The target is an NLP/P60 family protein from Lactobacillales, possibly one domain of it.

Target sequence: MGTPYAWGGRTPDGFDCSGFTQHVYKQVTGRDIGGYTVPQENAGTQISVNEAQAGDLLFWGSKGGTYHVAISTGGSSFIHAPKPGDTVKNGDTQYFTPDFAVRM

Starting minibinder sequence: SRFRRLAARHVRRLRAFLERKAKSGKRARVFRRVLREFRRNADRLVELLVKESPKEAYKKMVEILLGKVKDELVKELVQIFLSGIIGELFANQ

Structure prediction before any mutation:
């Protein structure tokens, strides 16, 4: 929490959205899920947002053309690196609704 | 140039995003205003991506598109979209 957004950021000094998810999965599981949102769409099985559980990925945009990715923390909650000027922080799917999820 | 063509593609993605949001939903009217600013400035937006750093291009695009927008959710959604496409564009350099 609190790590600043950074263009192309892939480390705790700064993350962009997919850099954050990539870093977390590498640290927790050793798995490299890919460096961008589109490769990360294929890291698991597509499910609906309503089925997402803590640890699943949440995507914004159409599959093949996603522009944002986050990690579910359970319920409607998620964590992400949202945009320049912000830090890694929580979000809520009721306010910022993903288009689909991926079961990891 | 190849980068200019890629930049133009990403600006077309921005147009498509705004057009989808402007068609329906609670905030369609606000997105139509953003889309209007986009249409007035489309060539300029491409030039920003070609000529500026990602940080400066983002900053200037936000001012152009959102400078008169008061709806904080619309501003955030557009900012997140811009962050995504600009990040992808410059990651492929």
């Amino acid at each position: 929490m609190g790590t600043p957004y950074a263009w192309g950021g892939r480390t705790p000094d700064g993350f962009d959205c997919s850099g954050f998810t990539q870093h977390v999965y590498k640290q927790v599981t050793g798995r490299d899920i890919g460096g961008y949102t589109v490769p990360q769409e294929n890291a698991g099985t597509q499910i609906s947002v309503n089925e997402a559980q803590a640890g699943d990925l949440l995507f914004w945009g159409s599959k093949g053309g996603t522009y944002h990715v986050a990690i579910s923390t359970g319920g409607s909650s998620f964590i992400h690196a949202p945009k320049p000027g912000d830090t890694v922080k929580n979000g809520d799917t009721q306010y910022f609704t993903p288009d689909f999820a991926v079961r990891m | 140039s190849r980068f200019r063509r890629l930049a133009a593609r990403h600006v077309r993605r921005l147009r498509a995003f705004l057009e989808r949001k402007a068609k329906s939903g609670k905030r369609a009217r606000v997105f139509r205003r953003v889309l209007r600013e986009f249409r007035r400035n489309a060539d300029r937006l491409v030039e920003l991506l070609v000529k500026e750093s990602p940080k400066e291009a983002y900053k200037k695009m936000v001012e152009i598109l959102l400078g008169k927008v008061k709806d904080e959710l619309v501003k955030e959604l557009v900012q997140i979209f811009l962050s995504g496409i600009i990040g992808e564009l410059f990651a492929n350099q």

The structures and the effects on binding described here all come from computation; none was measured in an experiment.

The first variant carries P54L, on the binder's helix 3. In the starting design, P54 packs against the target's W7. With leucine there, predicted affinity is higher, so P54L joins the parent sequence, meaning the best design so far. L54 still packs on W7, and K55 and a backbone hydrogen bond from S83 now reach W7 too, while L73 meets the target's Y95. I86 loses W7 and A91 loses Y36. Leucine probably helps by offering a larger greasy surface to an aromatic residue.

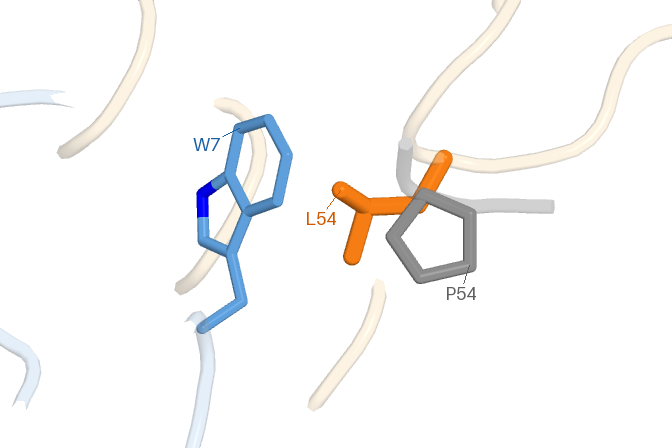
P54L in close-up, with the old side chain in gray, the new one in orange and the target's W7 in blue. Throughout, dashed lines are the polar contacts of just the one model drawn; only those that persist from model to model count as bonds in the text.

Next come two swaps together, K55D on helix 3 and S83T on helix 4. K55 packs on the target's W7; S83 packs on W7 and P84 and gives W7 its backbone hydrogen bond. Predicted affinity is higher again, and both swaps are kept. D55 now hydrogen-bonds to W7, T83 touches Y5 as well as W7 and P84, and I86 is back against W7. Threonine's extra methyl plausibly adds contact, but the pair was modelled together, so neither swap can claim the gain.

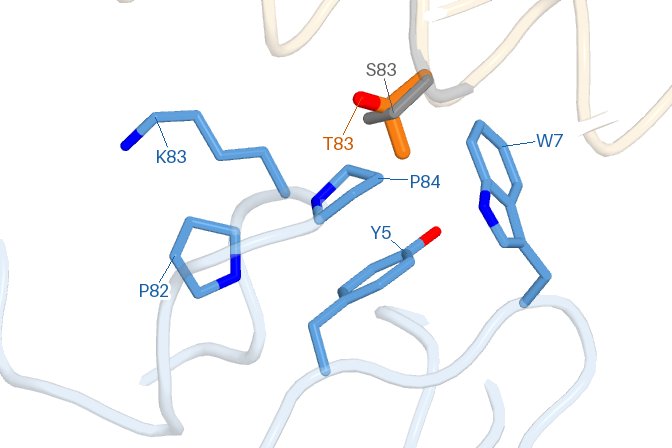
S83T in close-up, with the target's Y5, W7, P82, K83 and P84.

Another pair follows: Y58L on helix 3 and L73W on helix 4. Y58 packs on the target's W7 and P84, and L73 packs on Y95. This time predicted affinity is lower, and the parent sequence keeps Y58 and L73. L58 still rests on W7 and P84, and W73 even adds a hydrogen bond to the backbone of Y95, but E76 loses a salt bridge with the target's K89. That lost charge pairing may be part of the cost; which swap is to blame stays open.

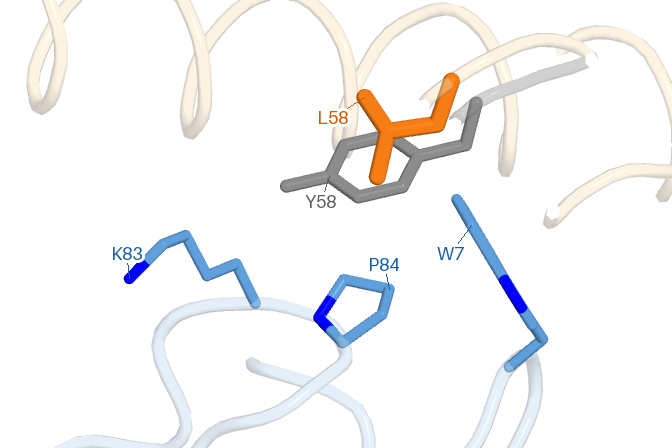
Y58L in close-up, with the target's W7, K83 and P84.

F17Y on helix 1 and V46A on helix 2 are tried together. F17 only grazes the target's Y67, and V46 has no lasting contact with the target. Predicted affinity is higher, and both swaps go into the parent sequence. The contacts don't explain it: Y17 grazes Y67 just as F17 did, and A46 still touches nothing on the target.

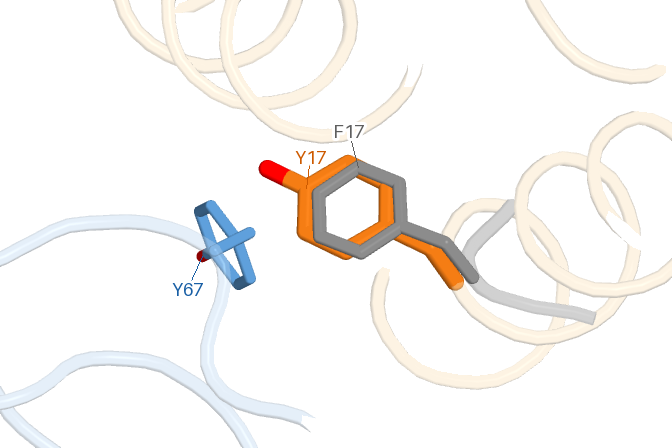
F17Y in close-up, with the target's Y67.

H10Q, also on helix 1, is a swap at a position with no steady contact to the target. The parent sequence takes it on, because predicted affinity is higher. Q10 doesn't reach the target either, so the interface offers no reason for the gain.

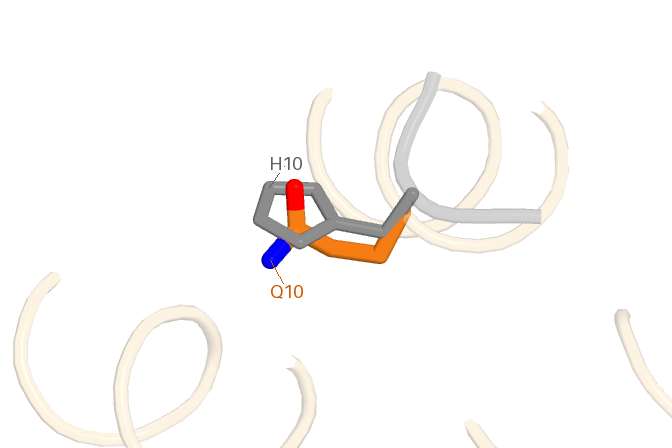
H10Q in close-up, where no target residue is near enough to be drawn.

G87L puts a leucine on helix 4 where a glycine just brushes the target's W7. Predicted affinity is much lower, and G87 stays. The model no longer places the binder with any confidence, so there are no new contacts to read. A likely reason is size: glycine has no side chain, and leucine may need room that isn't there.

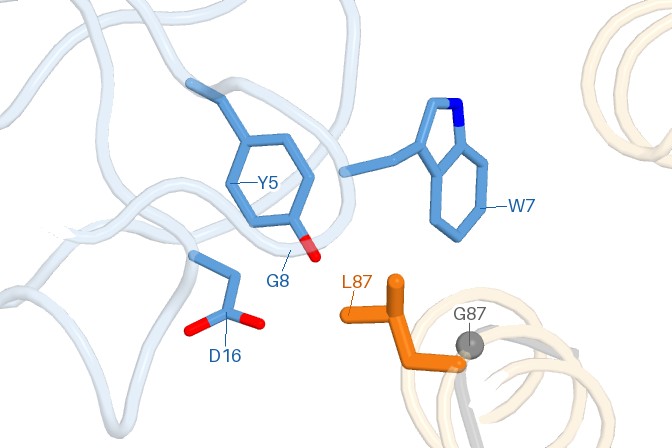
G87L laid onto the earlier design's pose, with the target's Y5, W7, G8 and D16.

L73A and F81H are both on helix 4. L73 packs on the target's Y95, and F81 packs on Y67. Together they leave predicted affinity much lower, and neither is kept. Both new residues hold on to their old partners, and E76 gains a hydrogen bond to Y95 while losing its salt bridge with K83. The smaller alanine and the more polar histidine probably both make for weaker greasy packing, but this variant can't divide the loss between them.

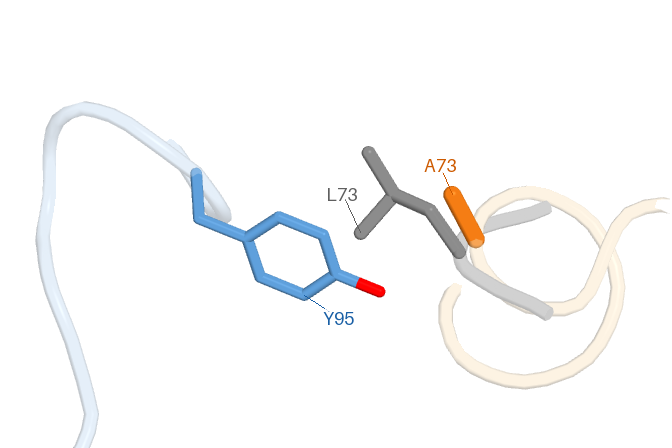
L73A in close-up, with the target's Y95.

L54F and I86F put two phenylalanines against the target's W7, which L54 and I86 both pack on in the parent sequence. The result is a much lower predicted affinity, so leucine and isoleucine remain. F86 still packs on W7, but F54 hardly meets it, and D55 loses its hydrogen bond there. New contacts from F90 to G8 and A91 to Y36 don't make up for this. Two bulky rings may crowd the space around W7, though the pair doesn't show which one matters more.

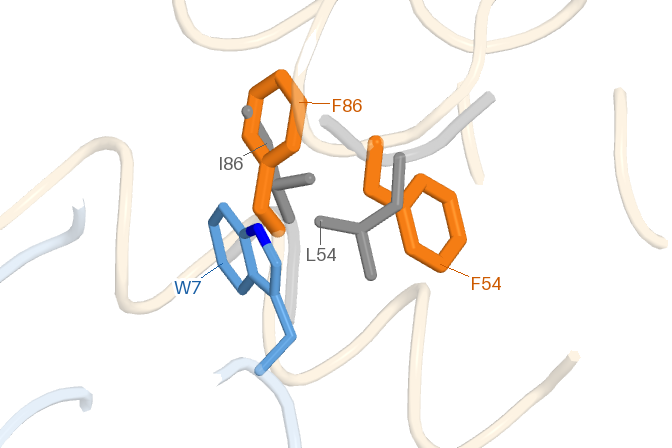
L54F and I86F in close-up, with the target's W7.

L54V comes together with T83F. L54 packs on the target's W7, and T83 sits against Y5, W7 and P84. Predicted affinity is much lower, and both swaps are dropped. The binder has no reliable predicted placement, so neither new side chain can be given contacts. Valine is smaller than leucine and phenylalanine far larger than threonine, so a poor fit is a fair guess, but the pair alone can't say at which position.

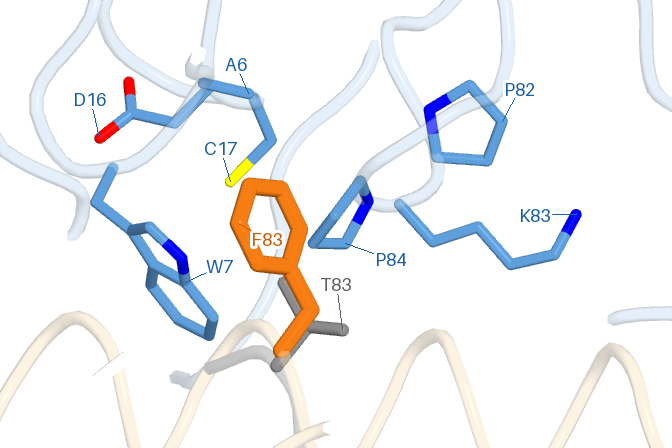
T83F, from the variant that also carries L54V, with the target's A6, W7, D16, C17, P82, K83 and P84.

T83L changes only that helix 4 threonine, with its contacts to the target's Y5, W7 and P84. Predicted affinity is much lower, and T83 stays. Again the model can't settle on a pose. Leucine is bulkier than threonine and lacks its hydroxyl; either difference could count.

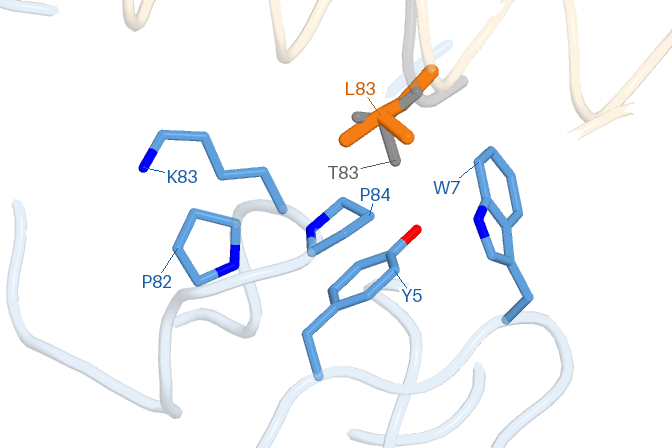
T83L in close-up, with the target's Y5, W7, P82, K83 and P84.

T83F on its own tests the phenylalanine without L54V, at the same spot against Y5, W7 and P84. Predicted affinity is much lower here too, and the swap is rejected. The predicted pose is lost once more. So T83F is enough to cause a large drop by itself, which leaves the effect of L54V unknown. Both larger side chains tried here do badly, which suggests that space is tight.

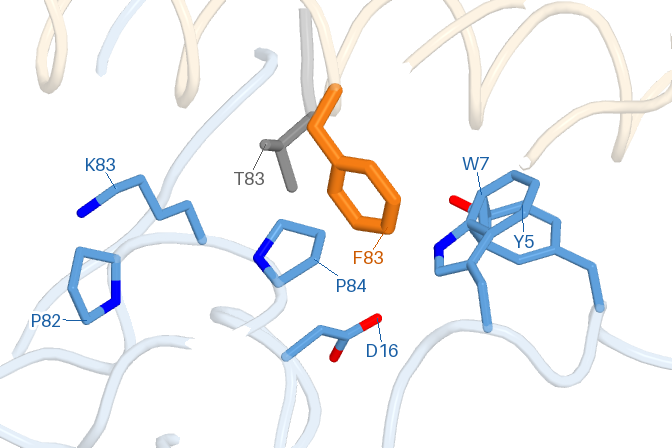
T83F as a single swap, with the target's Y5, W7, D16, P82, K83 and P84.

L77E replaces a greasy helix 4 residue that packs on the target's F96 with an acidic one. Predicted affinity is higher, and E77 enters the parent sequence. The glutamate still packs on F96, perhaps through the carbon part of its chain, so this position seems not to need a fully greasy residue.

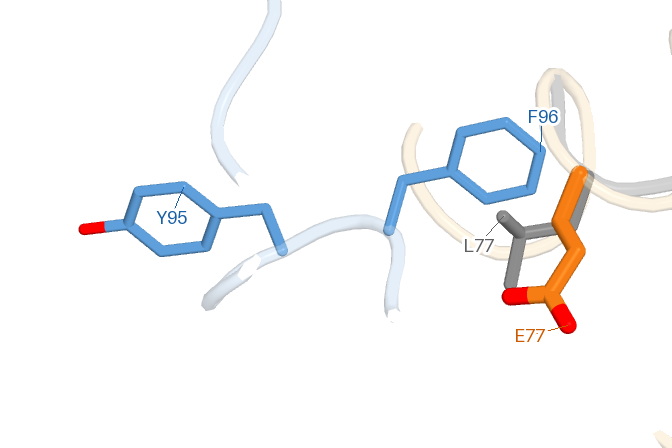
L77E in close-up, with the target's Y95 and F96.

F81Q returns to the helix 4 phenylalanine that packs on the target's Y67. Predicted affinity is much lower, and F81 is retained. Q81 still touches Y67, and R20 picks up a salt bridge with the target's D99, yet neither rescues the variant. Glutamine is polar and has no ring, so it probably packs less well against a tyrosine.

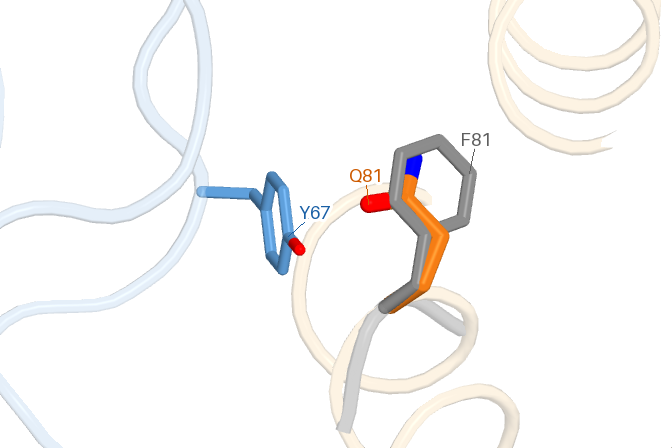
F81Q in close-up, with the target's Y67.

Y58D and I80V are made together. Y58 packs on the target's W7 and P84, while I80, on helix 4, packs on H68, P82, K83 and F96. Predicted affinity is much lower, and the parent sequence is unchanged. With no dependable pose, no contacts can be assigned. Trading an aromatic ring for a small charged group looks the more drastic change, but I80V also removes some greasy bulk, and the two weren't separated.

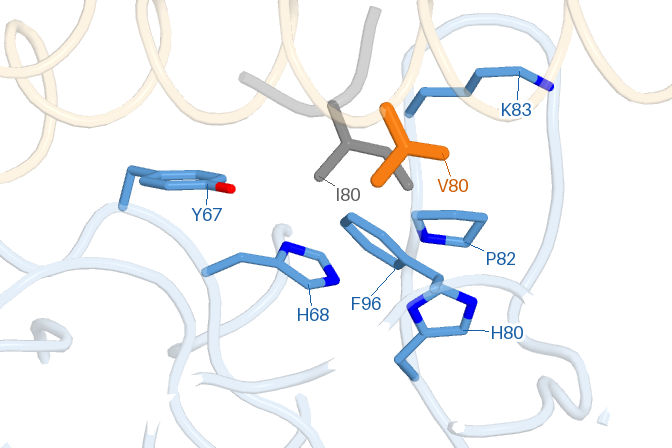
I80V in close-up, with the target's Y67, H68, H80, P82, K83 and F96.

I80K puts a positive charge at that same isoleucine, among the target's H68, P82, K83 and F96. Predicted affinity is much lower, and I80 stays. The pose is uncertain here as well. A lysine facing the target's own K83 would probably be repelled, and it gives up greasy packing.

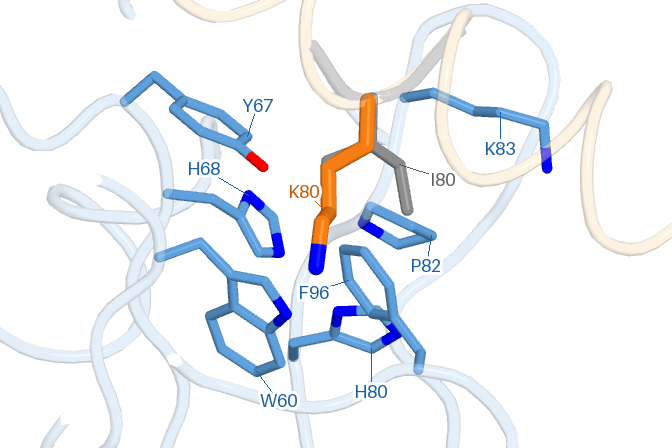
I80K laid onto the earlier design's pose, with the target's W60, Y67, H68, H80, P82, K83 and F96.

G84V adds a branched side chain to a helix 4 glycine that lightly touches the target's Y67. Predicted affinity is much lower, and G84 is kept. No trustworthy pose comes out of the model. As the swap mainly adds bulk, a lack of room is the simplest guess.

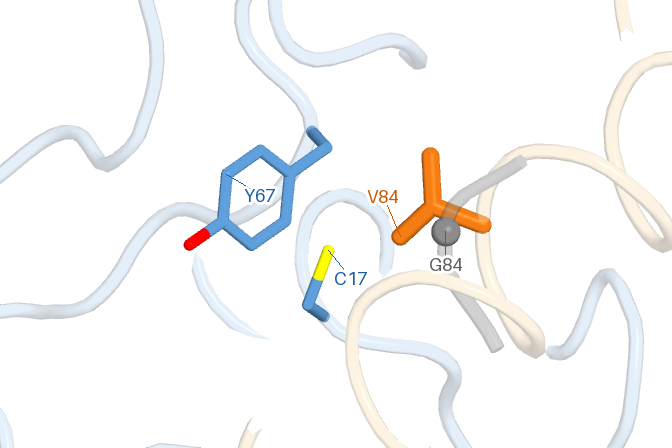
G84V in close-up, with the target's C17 and Y67.

The best design overall is therefore the one carrying P54L, K55D, S83T, F17Y, V46A, H10Q and L77E. Its predicted affinity is much higher than the starting design's, and its interface is modelled with confidence.

Best sequence: SRFRRLAARQVRRLRAYLERKAKSGKRARVFRRVLREFRRNADRLAELLVKESLDEAYKKMVEILLGKVKDELVKEEVQIFLTGIIGELFANQ

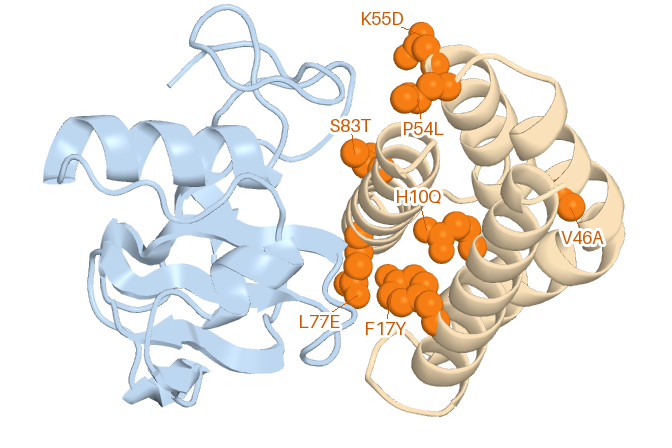
The whole final complex, with the target in pale blue, the binder in pale orange and the side chains that differ from the start as orange spheres.

So what does this target want from a binder? The predictions favor a greasy patch around its W7, built from L54, Y58 and I86, with D55 adding a hydrogen bond. Leucine beats proline at 54, while the other swaps at 54, 58 and 86 were only tried in pairs, so their separate costs are unclear. At 83, threonine is favored and the larger leucine and phenylalanine are not. At 80, the predictions favor a greasy isoleucine and speak against lysine; valine remains unresolved. At 81, they favor phenylalanine over glutamine, and probably over histidine. L73 covers Y95, but its replacements were also tested only in pairs. E76 pairs with the target's K83 and K89, which makes an acid there sensible, though it was never varied. Position 77 accepts glutamate against F96. What the predictions warn against is bulk at G84 and G87, and a positive charge beside K83. The gains that came with changes at 10, 17 and 46 are a reminder that contacts don't explain everything.